The target was an XkdX family protein from Bacillales, with the sequence: MAETLRQRLVRGYAYSIFVDGMRTFSGTNDSYHQEIKQYAAENFTVEQLDNALAKGWITQREYDDTVALRITDPEDPAIIQV

The starting binder was an antibody Fv, with the sequence: VH: QVQLVQSGAEVKKPGASVKVSCKAFGYISTVVINHWVRQAPGQGLEWVGWIFTHNGNTKYAQKFQGRVTMTRDTSISTAYMELSRLRSDDTAVYYCARPGPEHYHGVMAVWGQGTMVTVSS VL: DIQMTQSPSSVSASVGDRVTIACRASQDISNNLNWYQQRPGKAPQLLIYAADSLESGVPSRFSGSGSGTDFTLTINSLQPEDFATYYCQQGYDEPLTFGGGTKLEIK

The two are predicted to dock like this:
């Protein structure tokens, strides 16, 4: 199934926020925020999420919300230890 | 309603080490950047470093590099700062501090009560 | 390292006065500037984060402004409990650094 335009935007926003630090959640339309967090939880490593917080690219709540979406992933020990 | 409670005052001789603890209460999440900041008597605030409680990664101010070690024990929600080879100019109140939910990592929203460390012959 | 220069180092003012405190960063820090109040014998308390965002529970007589390198804390209509030392702090890059402080004394 081809990726929709919205799915491509969500992916681009997620990379810009969590990987590159070139965009913030506050600078991104609120309607995308949950999908961006979900994408990041599913597609980025714990190390990438940690780096985004430690670099000051996301707030504590944005980090916590994203990590919470990973709690059903048994292959990520950081989520399991909560 | 979040609180940081620090260990009690310490008196040390030059050359000794001190380890200060900072226990968190009322936190929903235990994964956070925990800062350490000191203040010599009558002086301003000086950042010592931070520890990320999830993975134990640290950043230290250059002047403390090689003398400071920050650790944590996530099972009891406690961060530690150990400063070695103490000298009289290390006499200060040592604070721990953390960001709140709406803050980026460099904001110090919640502060411990402070731990006085006195270094004297 | 980012140097934070705070002025004045002290100020005398009366209850009801308007006071401004300046903070200058040695390089562009965008809006990553925080303000703290410290009463004698107490830990610092966050007043303002992100240059102009008021922390929950802080009275509205406190306000922050600025971006880039030049920042201001304003206290409108001083109250007796406002006599304290005020610090700016940049959260942009490690080492995190504080201004030298401004002691606000009652006239």

The site comprised helical target residues, including D50, A54, Q60, R61 and Y63, and the intervening loop from G56 to T59. The heavy chain met it through all three complementarity-determining regions (CDRs). Numbering is sequential along each chain; binder residues are marked heavy or light, and unmarked residues belong to the target. All structures were modelled, and every effect on binding was a prediction drawn from them rather than a measurement.

The first design was heavy P101E+Y104R+H105A, all in CDR-H3. The proline had packed against R61 and shared a backbone hydrogen bond with it, the tyrosine had covered G56 to T59, and the histidine had hydrogen-bonded to the backbone of A54 and G56. With these changes in place, the target was predicted to be engaged better, and this design became the incumbent, the basis for further changes. The glutamate kept the R61 contacts despite the like charge of nearby D64, while the arginine touched only G56 and the alanine only A54. These sparser contacts did not explain the gain.

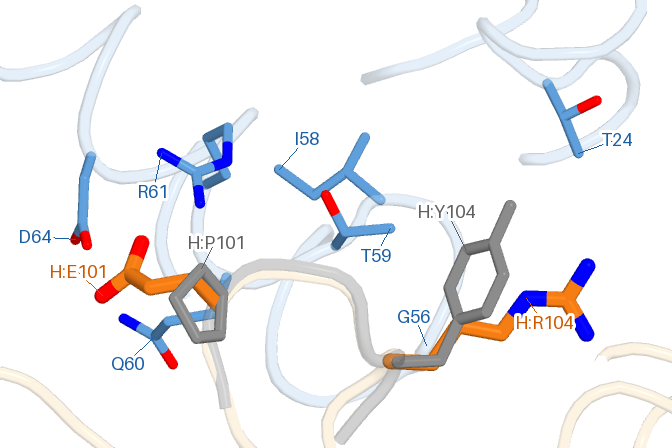
Heavy P101E+Y104R beside target G56, T59, R61 and D64, with old side chains gray, new ones orange and target residues blue. These views use one predicted model apiece and draw its polar contacts as dashes; the text counts only contacts that most of the models share.

Heavy F52Y+G100N changed a CDR-H2 phenylalanine lying against D50 and L53 and a CDR-H3 glycine that grazed Q60. The variant looked, in the model, like a far worse binder than the incumbent. No reliable pose emerged, so the cause was uncertain: the added hydroxyl may have fitted poorly, or the loop may have needed glycine's flexibility.

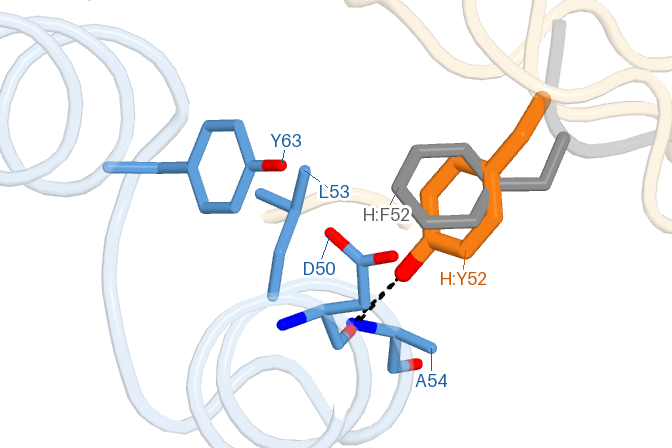
Heavy F52Y beside target D50, L53, A54 and Y63.

Heavy V32Y+F52Y combined the same change opposite D50 and L53 with replacement of a CDR-H1 valine that brushed Q60. I judged it a decided loser for predicted binding. The complex again could not be placed with confidence. Suspicion fell on the shared heavy F52Y, although it was never tested alone.

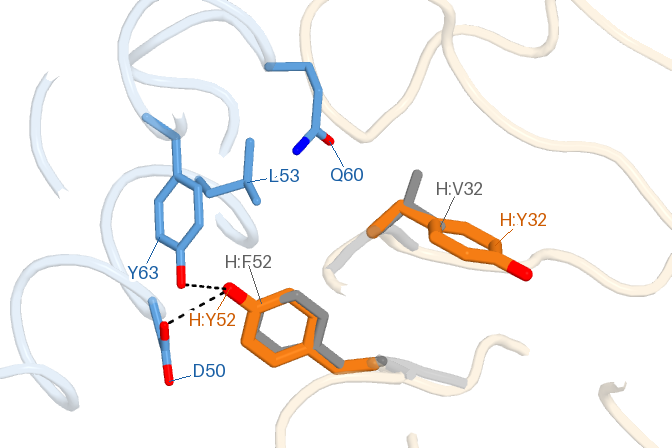
Heavy V32Y+F52Y beside target D50, L53, Q60 and Y63.

Heavy I33F+R104G + light E94R altered an isoleucine resting on A54, the arginine on G56, and a CDR-L3 glutamate just within reach of A54. For the modelled complex, the combination was strongly affinity-reducing, and the incumbent stayed. With no dependable structure, crowding by phenylalanine and loosening of CDR-H3 by glycine remained conjectures.

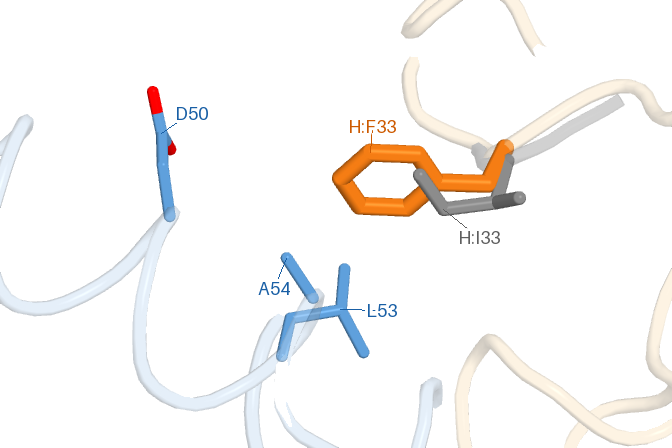
Heavy I33F beside target D50, L53 and A54.

Heavy P99T + light E94D replaced residues in marginal contact with Q60 and A54, respectively. With this pair, the binder was predicted to bind less tightly than the incumbent. Threonine still skimmed Q60, and the shorter aspartate made no lasting contact. Such small differences explained little, though proline may have helped hold CDR-H3 in shape.

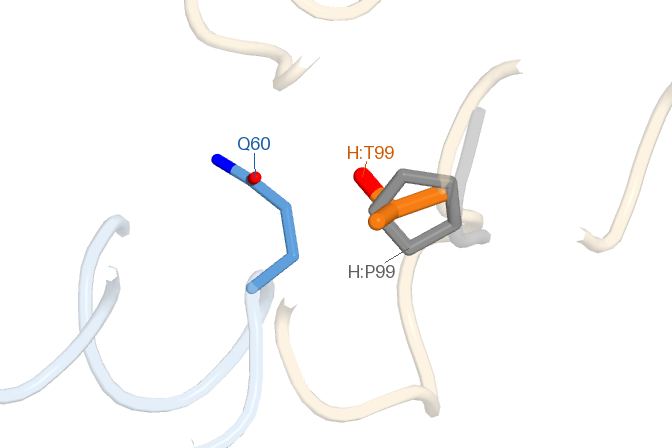
Heavy P99T beside target Q60.

Heavy N34L+R104K + light E94Q changed an asparagine without stable target contact, the arginine on G56, and the glutamate near A54. With these in place, computed engagement was worse than by the incumbent. Lysine preserved the charge and the G56 contact, while neither leucine nor glutamine held onto the target. The contacts offered no clear cause.

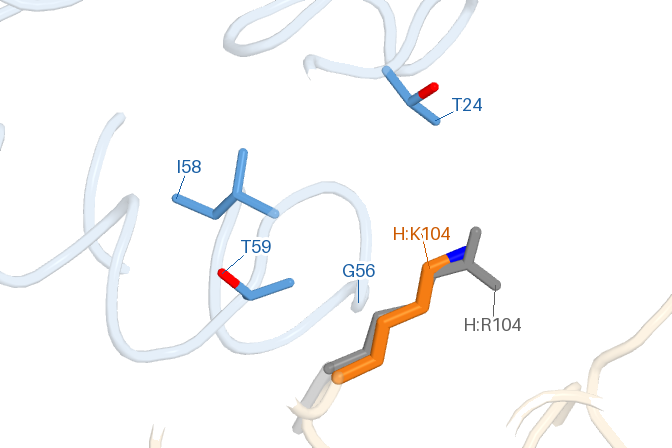
Heavy R104K beside target T24, G56, I58 and T59.

Heavy S29H+H103T replaced a CDR-H1 serine that grazed D64 and a CDR-H3 histidine bonded backbone to backbone with Q60. The modelled variant looked like a worse binder than the incumbent. The new histidine reached V82 and threonine kept the backbone bond, but heavy A105 left A54, suggesting an unfavorable shift of CDR-H3.

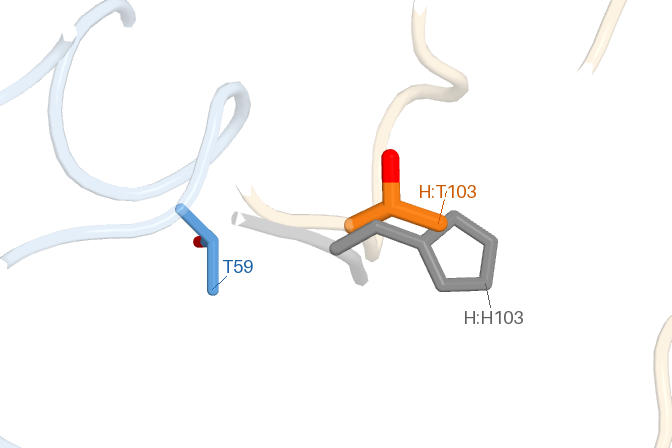
Heavy H103T beside target T59.

Heavy E101H+R104H exchanged the glutamate on R61, close to D64, and the arginine on G56. I counted it a loser for predicted binding against the incumbent. Yet heavy H101 retained the R61 contacts, and heavy H104 packed along the target loop, hydrogen-bonding to the backbone of G56 and I58. Heavy F52 also gained Y63, and heavy H54 gained V46. The richer interface did not account for the decline.

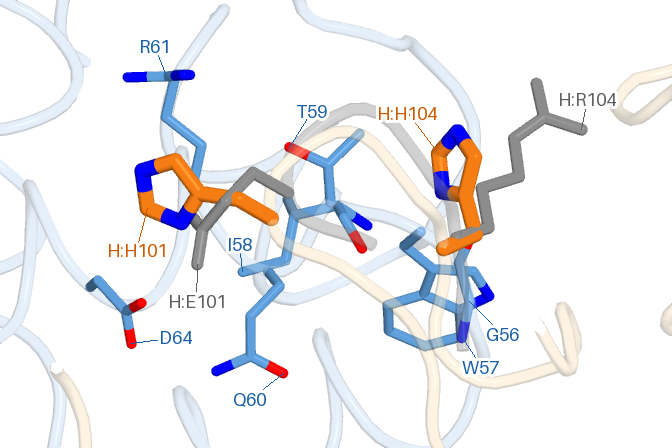
Heavy E101H+R104H beside target G56, I58, T59, R61 and D64.

Heavy E101D+A105W shortened the acidic side chain against R61 and enlarged the alanine against A54. In the computed complex, this was a sharply affinity-reducing change. No trustworthy pose was obtained; tryptophan may have been too bulky, although this position had accommodated histidine at the start.

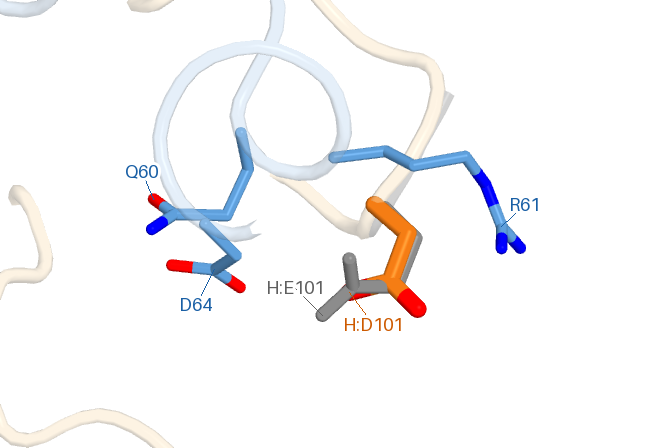
Heavy E101D beside target Q60, R61 and D64.

Heavy I33R+R104S again replaced the isoleucine on A54 and the arginine on G56. With these changes, the binder was expected to bind far less tightly than the incumbent. Its placement was unresolved. Like phenylalanine earlier, arginine may have been too large at heavy position 33, but both designs had also given up heavy R104.

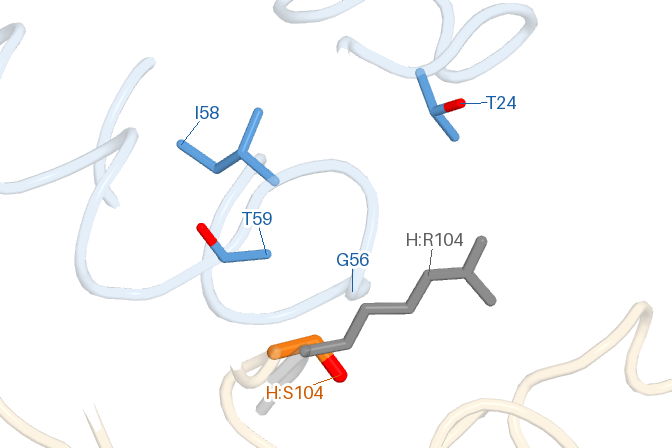
Heavy R104S beside target T24, G56, I58 and T59.

Heavy V31T+R104N changed a CDR-H1 valine, which lay against Y63 and hydrogen-bonded to Q60 through its backbone, along with the arginine on G56. With both in place, predicted engagement was far worse than by the incumbent. The model gave no convincing arrangement, leaving the effects of the two polar replacements unexplained.

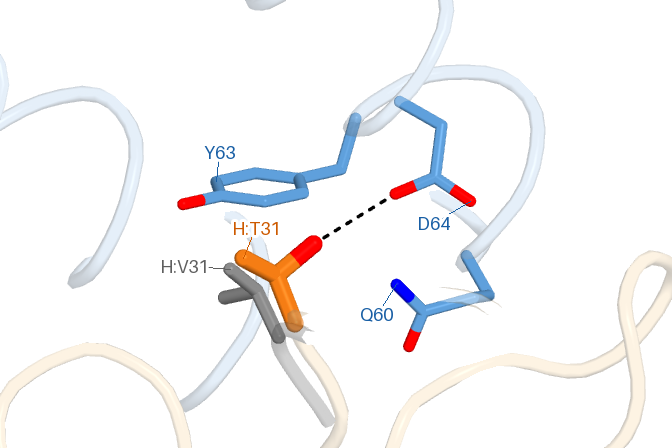
Heavy V31T beside target Q60, Y63 and D64.

Heavy V31W+E101R replaced the same valine on Y63 and the glutamate that lay on R61 near D64. In the model, the variant looked like a far better binder, and it became the incumbent. Tryptophan extended across Y63, V67, A78 and I80, while arginine formed a salt bridge with D64 despite the nearby positive charge of R61. Both kept their backbone hydrogen bonds; heavy S29 settled against Q60, and heavy A105 lost A54. Greater hydrophobic burial and the new charge pair could each have contributed.

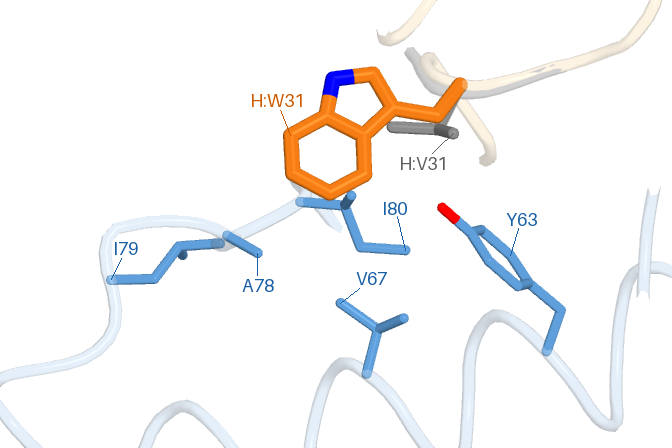
Heavy V31W beside target Y63, V67, A78 and I80.

On this background, heavy I28P+S29T+R104H changed an isoleucine on V82, the serine that now touched Q60 and hydrogen-bonded to D64, and the arginine on G56. I rated it a loser for predicted binding. Histidine spread over G56, I58 and T59, but neither proline nor threonine maintained target contact. Losing that part of the CDR-H1 grip plausibly contributed.

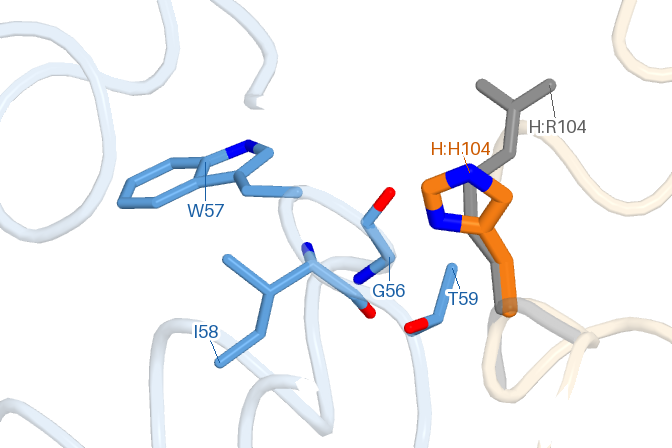
Heavy R104H beside target G56, W57, I58 and T59.

Heavy V32A+R104L replaced a valine now packed against Q60 and the arginine on G56. For the modelled complex, the pair was affinity-reducing, and the incumbent stood. Alanine scarcely reached Q60, whereas leucine covered G56, I58 and T59. Weaker packing at Q60 or loss of the positive charge may have been responsible.

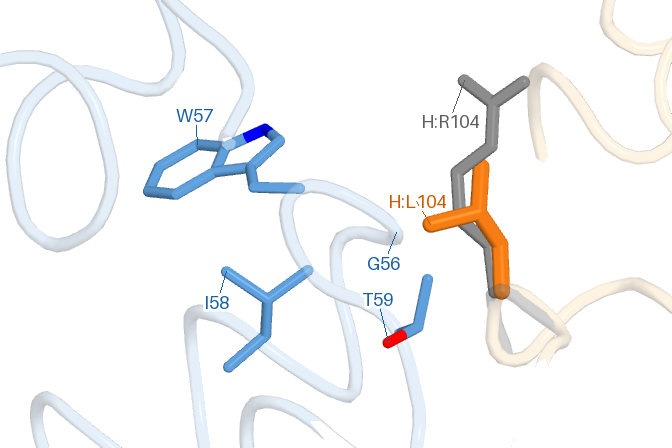
Heavy R104L beside target G56, W57, I58 and T59.

Heavy W31R+R101E replaced the tryptophan spanning Y63, V67, A78 and I80, and returned the arginine paired with D64 to glutamate. With these changes, the binder was predicted to bind more tightly, and the design became the incumbent. Heavy R31 kept the contacts with Q60, Y63 and V67 and formed a salt bridge with D76, while heavy E101 stayed on R61. CDR-H1 also lined up along the target's C-terminal strand: heavy G26 and heavy I28 bonded backbone to backbone with V82 and I80, respectively, and heavy Y27 met I79. Heavy H54 and heavy N55 lost their hydrogen bonds to D50, and heavy E102 its packing against R61. Arginine probably suited this site because its aliphatic stem could cover the hydrophobic patch while its charged tip reached D76.

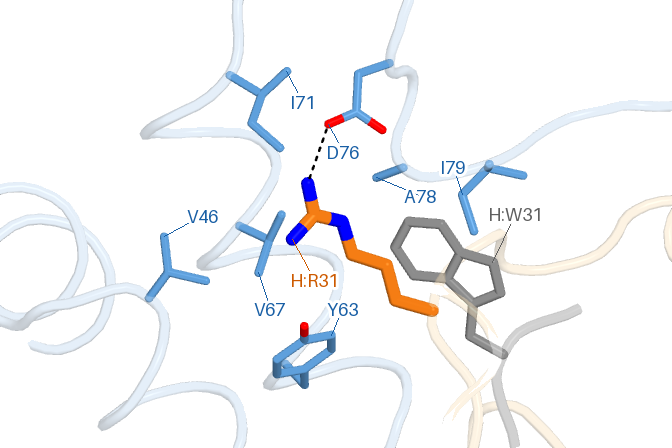
Heavy W31R beside target Y63, V67, D76 and A78.

This design, heavy V31R+P101E+Y104R+H105A relative to the start, ranked highest overall and was predicted to bind far better than the starting Fv. Its sequence was: VH: QVQLVQSGAEVKKPGASVKVSCKAFGYISTRVINHWVRQAPGQGLEWVGWIFTHNGNTKYAQKFQGRVTMTRDTSISTAYMELSRLRSDDTAVYYCARPGEEHRAGVMAVWGQGTMVTVSS VL: DIQMTQSPSSVSASVGDRVTIACRASQDISNNLNWYQQRPGKAPQLLIYAADSLESGVPSRFSGSGSGTDFTLTINSLQPEDFATYYCQQGYDEPLTFGGGTKLEIK

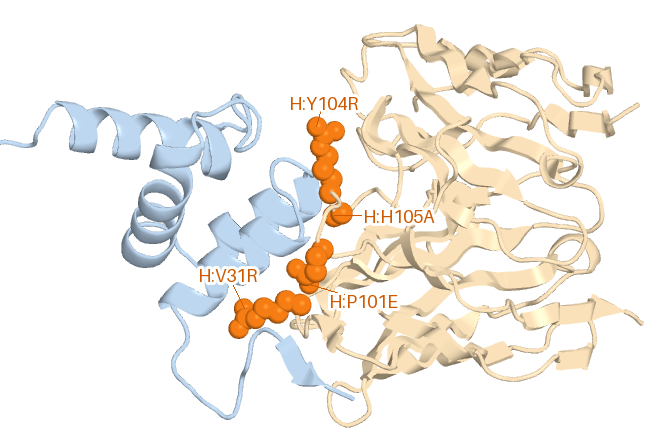
The final complex, with the target pale blue, the binder pale orange and side chains differing from the start as orange spheres.

Taken together, the predictions favored a heavy-chain interface with CDR-H1 laid along A78 to V82 and heavy S29 hydrogen-bonded to Q60 and D64. The clearest preference was at heavy position 31, for a long, positively charged side chain able to cover Y63 and V67 and reach D76. The best design differed from the first incumbent only by heavy V31R, which isolated that large gain. Elsewhere, the favored arrangement had hydrophobic heavy V32 on Q60, aromatic heavy W50 and heavy F52 against the helix bearing L53 and A54, backbone bonds from heavy E101 and heavy H103 to R61 and Q60, and acidic heavy E102 paired with R61. Heavy R104 on G56 and the small heavy A105 completed it.

The predictions disfavored designs with tyrosine at heavy position 52, larger residues at heavy position 33, tryptophan at heavy position 105, or any tested replacement of heavy S29 or heavy R104, although each came with other changes. Broader coverage of the loop from G56 to T59 was not in itself a sign of tighter predicted binding.